# Tuning a two-helix minibinder against a SnoaL-like protein

The target is a SnoaL-like domain-containing protein from Leotiomycetes fungi. Its binding site spans several strands, a helix and neighboring loops, mixing hydrophobic side chains with polar and charged ones.

Target sequence: MASQEAKQFVSKAWDALWTSDLSTISEFYDESAEMSAFSPPKQTTWKGIDEIKAHCLSLRPVISSKSFTITNLDLVAGDANALYATWEAVWEVKIPGQEAVMEQRGILHCVRKNGKLCVWTMYEDPTPFVAMAMAGQMPSELPK

Starting binder, 63 residues: MKLVEAYEALIEGAERSIEYVEEKAEKTDDPAFKEYARKAIRQLREYIRELRALIREEERRAR

Computed backbone of the complex, before any changes:
Amino acid sequence: MASQEAKQFVSKAWDALWTSDLSTISEFYDESAEMSAFSPPKQTTWKGIDEIKAHCLSLRPVISSKSFTITNLDLVAGDANALYATWEAVWEVKIPGQEAVMEQRGILHCVRKNGKLCVWTMYEDPTPFVAMAMAGQMPSELPK
Amino acid sequence: MKLVEAYEALIEGAERSIEYVEEKAEKTDDPAFKEYARKAIRQLREYIRELRALIREEERRAR
Repeated sequence: MASQEAKQFVSKAWDALWTSDLSTISEFYDESAEMSAFSPPKQTTWKGIDEIKAHCLSLRPVISSKSFTITNLDLVAGDANALYATWEAVWEVKIPGQEAVMEQRGILHCVRKNGKLCVWTMYEDPTPFVAMAMAGQMPSELPK
Repeated sequence: MKLVEAYEALIEGAERSIEYVEEKAEKTDDPAFKEYARKAIRQLREYIRELRALIREEERRAR
């Protein structure tokens, strides 16, 4: 089914972001893809595969993905190349002094063109990231 | 879960985040921290506005 294919594609595209050398990222993300996600304190956009790779690499000392599960998937007008998904994730927080397992949920908007993602936009509950940012400093710390 | 409900849950999270930042800012005399807190709250309010716009868009699609 078209939604099963889309679900499998999104799951593999997620996994590609967490590989150590990002060697498969261009199989899923177009050279001009735009990725957006919450990076405390705001929703931030990375444009083009080079910025996306840099963002992914910047996350390596902060978090890693333990699981990512699509809980529901909606195709826009039945189009497997335009979808919204709800997801649940488990993250491992790797910041020294803040090591933890963190549960997260959110929404993902994906648009594909010619079999590759041109839009990957995550919306997430900012609470654990805001809390982590505020706690990542000594008692007089500032959010970043 | 339906998309609208999912967006609403994220808005609630962002509202809690604002309250958390406000509480921390009130407990310090550090002006640099207060300035960062004001900027963070502004950005979280913008995030809430974006999520509300997405709810409106989803409601139009569902008609």

None of these binders has been made or tested; all structures and binding outcomes are computed. Each mutant is built on, and compared with, the best design so far, called the baseline.

## Leucine 3 to glutamine, alanine 6 to arginine, serine 17 to arginine, lysine 24 to tyrosine

Q: Binder Leu3 and Ala6 touch target Ile107, Ser17 hydrogen-bonds to target Thr127, and Lys24 meets target Met134. Does this mutant hold on more tightly?

A: Seemingly not; its predicted grip loosens sharply. No reliable bound arrangement emerges. Long arginines may crowd the interface, but no mutation can be singled out.

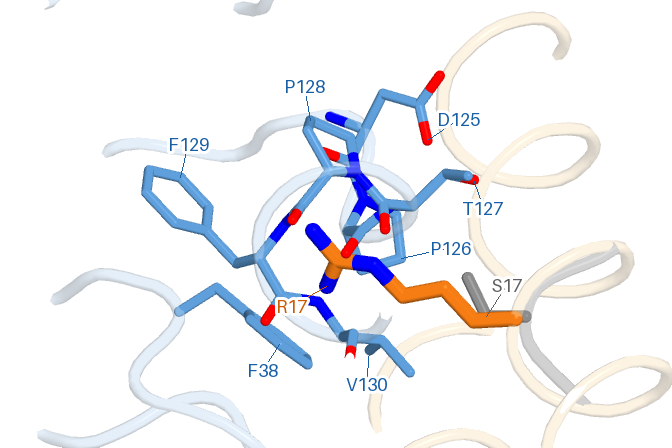
Serine 17 to arginine, overlaid on the baseline pose, with the old side chain gray, the new one orange, and target residues including Thr127 and Val130 blue. Here and below, any dashes link polar atoms that lie close in one sampled model; some don't hold up in repeat predictions, and the text doesn't count them.

## Leucine 3 to lysine, alanine 6 to glutamate, glutamate 57 to glutamine

Q: Binder Leu3 and Ala6 cover target Ile107, while Glu57 grazes target Tyr84. Are these mutations bad news for binding?

A: Yes, very bad news in the prediction, which cannot place the binder with confidence. Charges probably suit this hydrophobic patch poorly, since burying them means stripping away water.

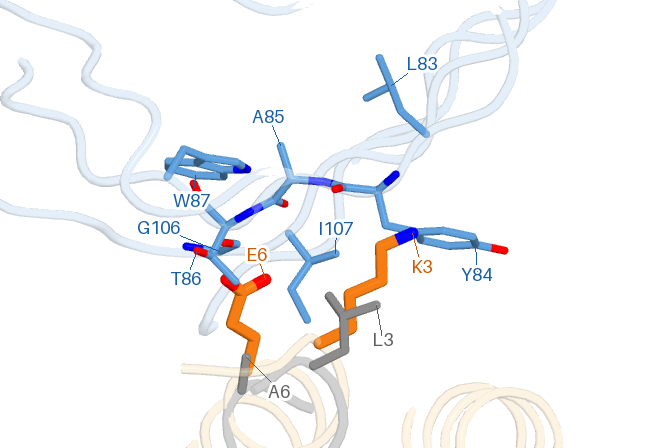
Leucine 3 to lysine and alanine 6 to glutamate, overlaid on the baseline pose near target Tyr84 and Ile107.

## Glycine 13 to serine

Q: Gly13, in the binder's first helix, hydrogen-bonds to target Thr127 through its backbone. Would the serine mutant bind less well?

A: No, it is predicted to bind better, and becomes the baseline. Ser13 hydrogen-bonds to target Arg105 and Asp125, although binder Arg16 loses its salt bridge to that aspartate. A small hydroxyl seems to suit this polar spot, and replacing glycine may steady the helix.

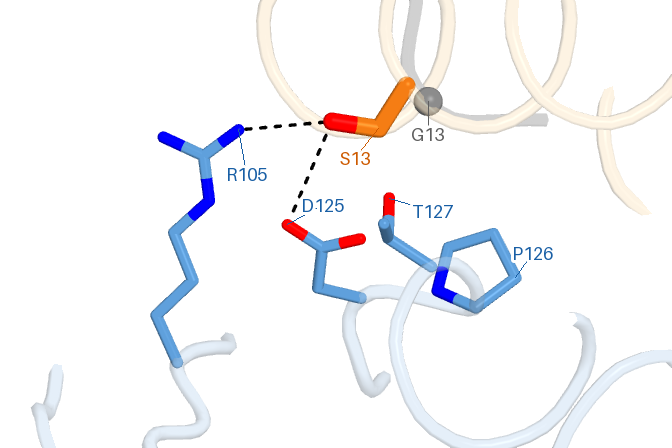
Glycine 13 to serine, beside target Arg105, Asp125 and Thr127.

## Leucine 54 to alanine

Q: Leu54, in the binder's second helix, rests against target Tyr123. Does binding rise with alanine?

A: No, predicted binding falls. Alanine hardly reaches the ring, so the likely cost is lost hydrophobic packing.

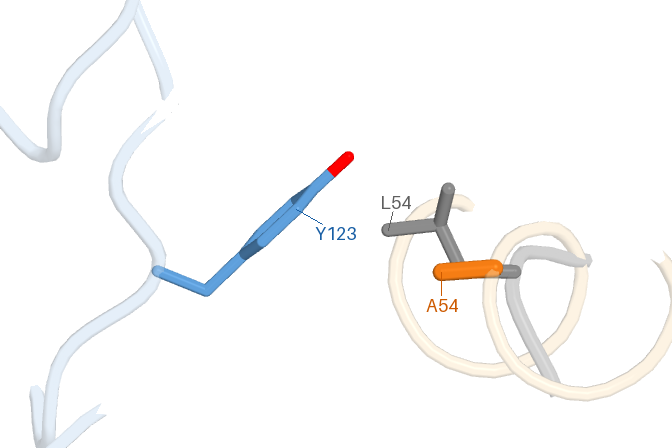
Leucine 54 to alanine, beside target Tyr123.

## Serine 13 to asparagine, glutamine 43 to leucine, leucine 44 to asparagine, arginine 61 to tryptophan

Q: Binder Ser13 bonds to target Arg105 and Asp125, Gln43 touches target Pro41, Leu44 covers target Pro126 and Val130, and Arg61 meets target Val76. Does this mutant grip more tightly?

A: Seemingly not; its computed grip is far weaker, with no dependable pose. Polar asparagine in place of Leu44 is one plausible cause among the four changes.

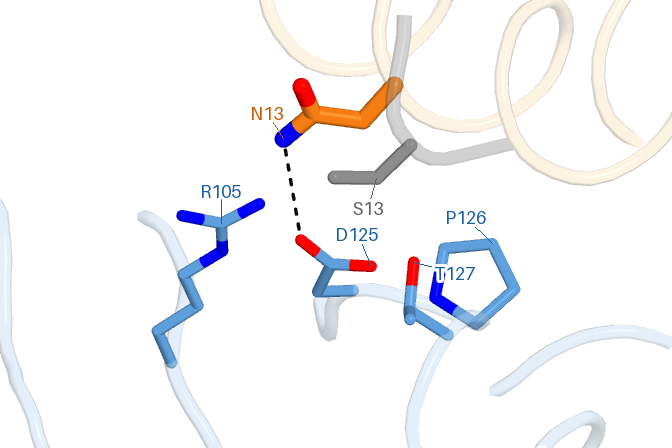
Serine 13 to asparagine, near target Arg105 and Asp125.

## Tyrosine 7 to leucine, alanine 9 to leucine, arginine 16 to glutamate, serine 17 to glycine

Q: Along the binder's first helix, Tyr7 touches target Ile107, Ala9 and Arg16 lie near target Arg105, and Ser17 meets target Val130. Is this combination bad news?

A: Yes, predicted binding suffers greatly. Both leucines make contact, but Glu16 finds no steady partner and Gly17 only brushes target Thr127. Glycine may sacrifice both packing and helix stability, though its effect is not isolated.

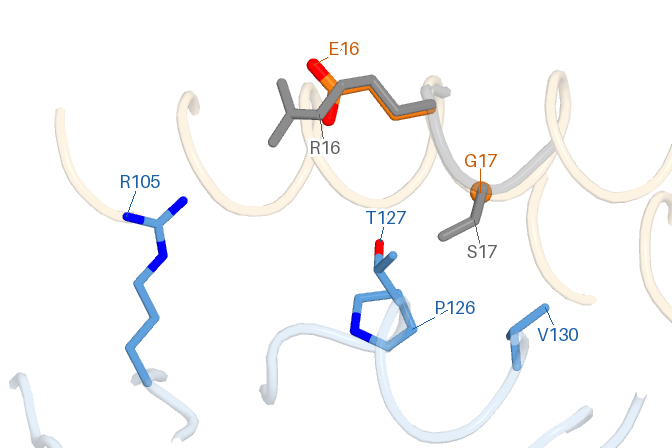
Serine 17 to glycine and arginine 16 to glutamate, near target Arg105, Thr127 and Val130.

## Leucine 3 to methionine, tyrosine 7 to asparagine, phenylalanine 33 to histidine, leucine 51 to tyrosine

Q: Binder Leu3 and Tyr7 share target Ile107, Phe33 leans on target Met134, and Leu51 grazes target Tyr123. Would this mutant bind less well?

A: Yes, it is expected to bind far less well. Met3 and Asn7 stay in contact, but His33 leaves target Met134. Tyr51 gains a hydrogen bond to the target's Glu124 backbone while binder Tyr47 loses its own. That swap may do little to offset the lost hydrophobic rings at 7 and 33.

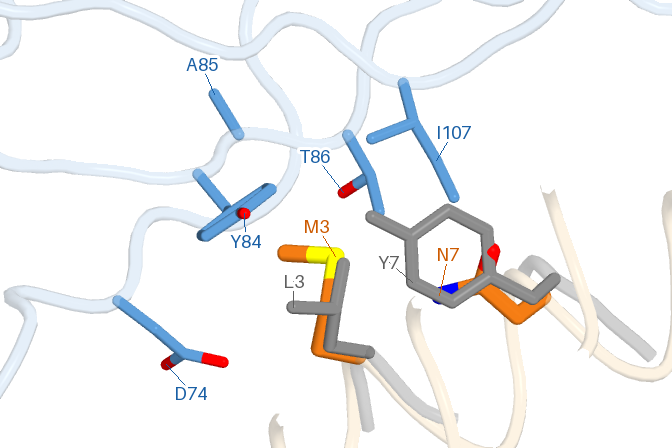
Leucine 3 to methionine and tyrosine 7 to asparagine, near target Tyr84 and Ile107.

## Alanine 9 to phenylalanine

Q: Binder Ala9 only just reaches target Arg105. Does binding rise with phenylalanine?

A: No, predicted binding stays about flat, and alanine is kept. The ring lies against target Arg105 and Asp125, while binder Ser13 loses its bond to that arginine. A hydrophobic ring may gain little from such charged neighbors.

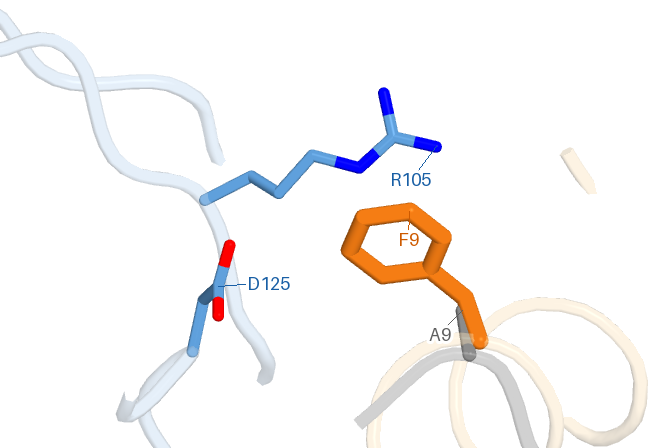
Alanine 9 to phenylalanine, beside target Arg105 and Asp125.

## Leucine 3 to isoleucine

Q: Near the binder's N-terminus, Leu3 sits against target Tyr84 and Ile107. Does the isoleucine mutant hold on more tightly?

A: Seemingly not; its modelled grip loosens. Isoleucine touches the same residues, so the contacts don't explain the drop. Branching closer to the backbone may fit less comfortably.

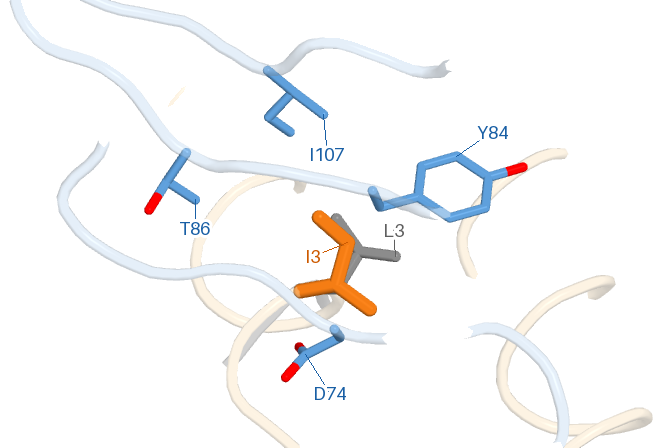
Leucine 3 to isoleucine, beside target Tyr84 and Ile107.

## Glutamine 43 to glycine

Q: Gln43, midway along the binder's second helix, touches Pro41 in a target loop. Is removing its side chain bad news?

A: No, the prediction is neither good nor bad, and glutamine stays. Gly43 merely skims target Pro41 and Lys42, while the first helix's hydrogen bonds shift toward target Thr127. The glutamine's contact seems to contribute little.

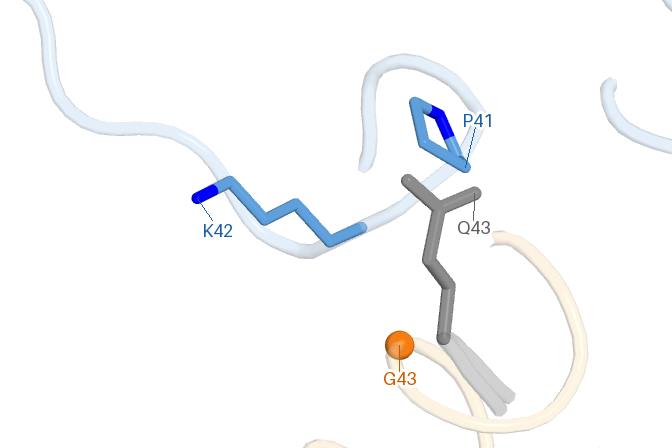
Glutamine 43 to glycine, beside target Pro41 and Lys42.

## Alanine 6 to aspartate, alanine 9 to glutamate, glutamate 50 to aspartate

Q: Binder Ala6 touches target Ile107, Ala9 grazes target Arg105, and Glu50 meets target Phe38. Would this mutant bind less well?

A: Yes, far less well by prediction. Glu9 forms a salt bridge with target Arg105 and Asp6 hydrogen-bonds to target Thr86, but Asp50 loses contact and binder Ser13 loses its hydrogen bonds. Those losses, plus a charge pressed against target Ile107, probably outweigh the gains.

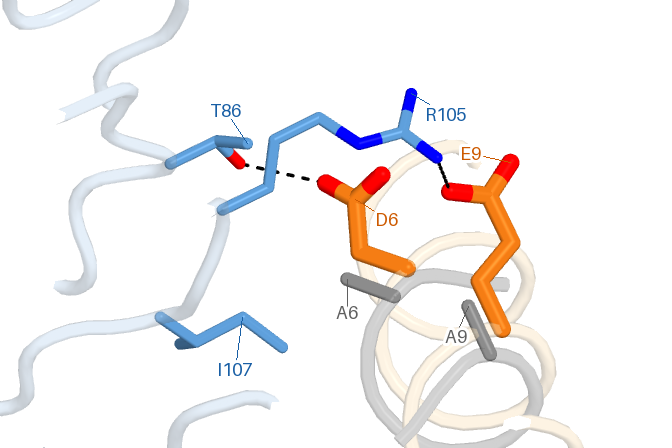
Alanine 6 to aspartate and alanine 9 to glutamate, near target Thr86, Arg105 and Ile107.

## Leucine 3 to glutamate, tyrosine 7 to phenylalanine, serine 13 to arginine

Q: Binder Leu3 and Tyr7 cover target Ile107, and Ser13 links target Arg105 and Asp125. Does binding rise after these mutations?

A: No, computed binding falls steeply. Phe7 spreads onto target Tyr84 and Tyr123, and Arg13 pairs with target Asp125. However, Arg13 also approaches target Arg105, and Glu3 sits near target Asp74, so repulsion between like charges is a likely penalty.

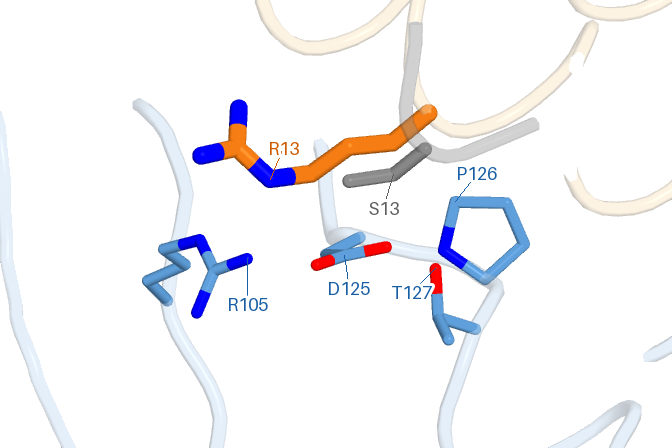
Serine 13 to arginine, beside target Arg105 and Asp125.

## Alanine 9 to serine, alanine 32 to glutamate, glutamate 50 to leucine

Q: Binder Ala9 brushes target Arg105, Ala32 has no steady contact, and Glu50 lies against target Phe38. Does this mutant grip more tightly?

A: Seemingly yes; predicted binding improves, and all three mutations enter the baseline. Ser9 hydrogen-bonds to target Arg105, Leu50 contacts target Phe38 and Tyr123, and Glu32 remains unengaged. A hydroxyl beside arginine and a hydrocarbon beside aromatic rings are both plausible gains, but their shares are unknown.

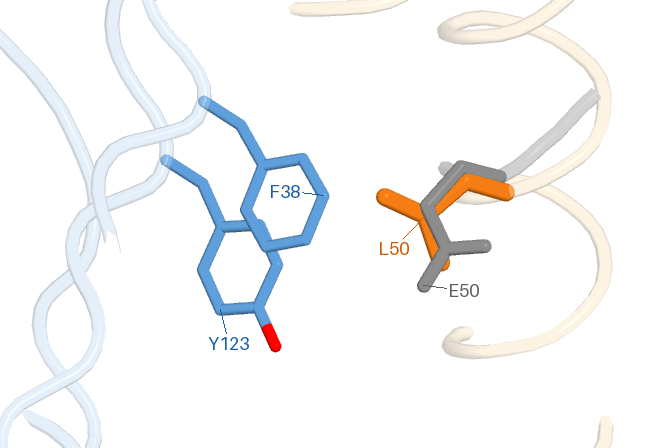
Glutamate 50 to leucine, beside target Phe38 and Tyr123.

## Serine 17 to glutamine, alanine 40 to phenylalanine, glutamate 46 to lysine, arginine 63 to glutamine

Q: Binder Ser17 touches target Val130, Ala40 skims target Pro41, and Glu46 and Arg63 lack steady target contacts. Are these mutations bad news?

A: No, they are predicted good news, and this mutant becomes the baseline. Gln17 spans target Pro126, Thr127 and Val130, hydrogen-bonding to the threonine. Phe40 reaches target Pro41, Val130 and Ala133. With Lys46 and Gln63 making little or no contact, better space filling at 17 and 40 is the likeliest explanation.

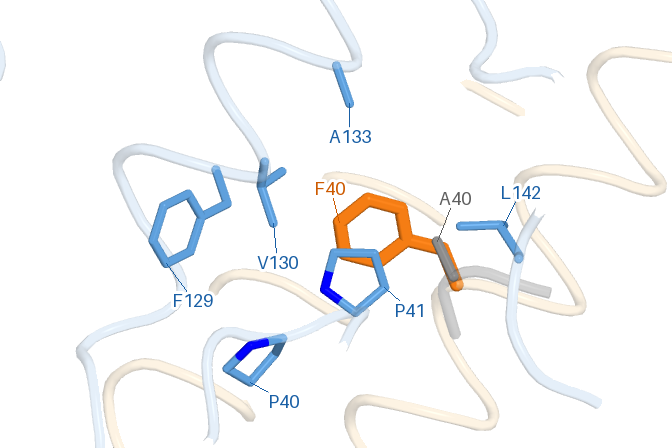
Alanine 40 to phenylalanine, among target Pro41, Val130 and Ala133.

## Glutamine 43 to leucine, leucine 44 to valine, arginine 61 to leucine

Q: Binder Gln43, Leu44 and Arg61 touch target Pro41, Pro126 and Val76, respectively. Would this mutant bind less well?

A: Yes, its modelled binding is far weaker. Leu43 spreads across the target's Pro41 loop, Val44 keeps target Pro126, and Leu61 loses contact. The whole binder shifts, pulling its Leu3 and Ala6 off target Ile107. Extra packing in one place apparently comes at the expense of another.

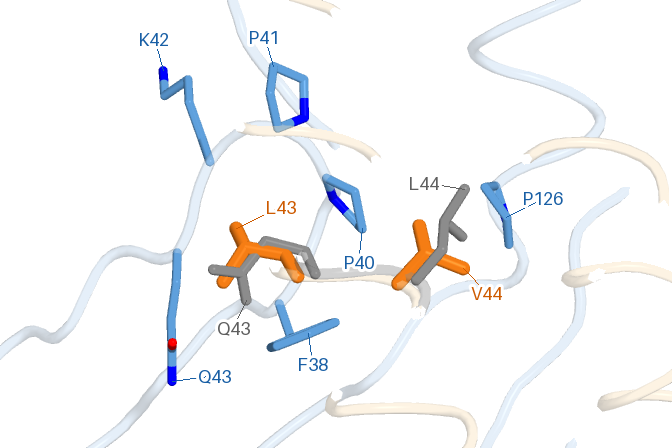
Glutamine 43 to leucine and leucine 44 to valine, with the baseline overlaid on the new pose, near target Phe38, Pro41 and Pro126.

## Alanine 14 to valine, phenylalanine 33 to glutamine, leucine 50 to tryptophan, arginine 61 to serine

Q: Binder Ala14 grazes target Pro126, Phe33 meets target Met134, Leu50 covers target Phe38 and Tyr123, and Arg61 touches target Val76. Does binding rise?

A: No, predicted binding drops sharply. Val14 presses against target Pro126 and Trp50 additionally reaches target Gln43, but Gln33 and Ser61 disengage. Losing contacts at both ends of the second helix may be responsible, as may tryptophan's bulk.

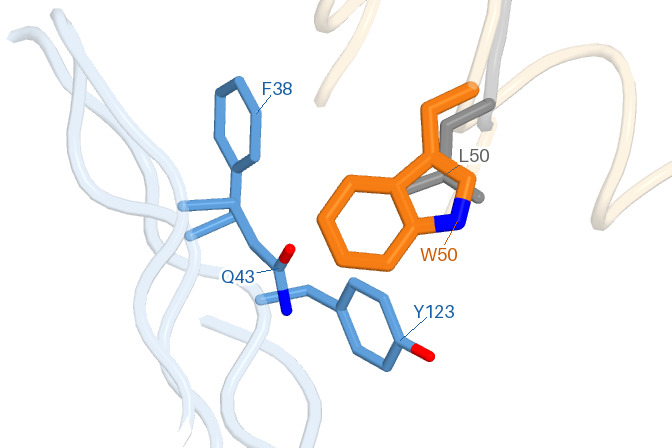
Leucine 50 to tryptophan, beside target Phe38, Gln43 and Tyr123.

## The resulting design

The best design carries Ser9, Ser13, Gln17, Glu32, Phe40, Lys46, Leu50 and Gln63. It is predicted to bind far better than the start, with a confidently modelled interface.

Final sequence: MKLVEAYESLIESAERQIEYVEEKAEKTDDPEFKEYARKFIRQLRKYIRLLRALIREEERRAQ

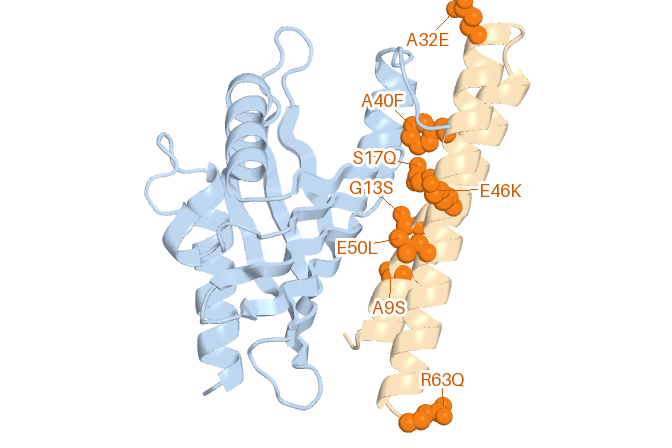
The final complex, with the target pale blue, the binder pale orange, and side chains that differ from the start as orange spheres.

## What this target wants

The predictions favor hydrophobic cover for the target's strands: binder Leu3, Ala6, Tyr7 and Leu10 around target Ile107, and binder Tyr47, Leu50 and Leu54 around target Tyr123. Single mutations support leucine over isoleucine at 3 and over alanine at 54.

Near target Arg105, Asp125 and Thr127, they favor neutral hydrogen-bonding side chains: binder Ser9, Ser13 and Gln17. Along the target helix bearing Val130, Ala133 and Met134, the favored binder presents aromatic Tyr20, Phe33, Tyr36 and Phe40. Of the adopted mutations, only serine 13 shows its benefit in isolation.

The predictions disfavor combinations that put charges at binder positions 3 or 6, place like charges together, or replace Phe33 or Leu44 with polar residues. They also suggest avoiding a new salt bridge or larger contact when it displaces packing and hydrogen bonds elsewhere.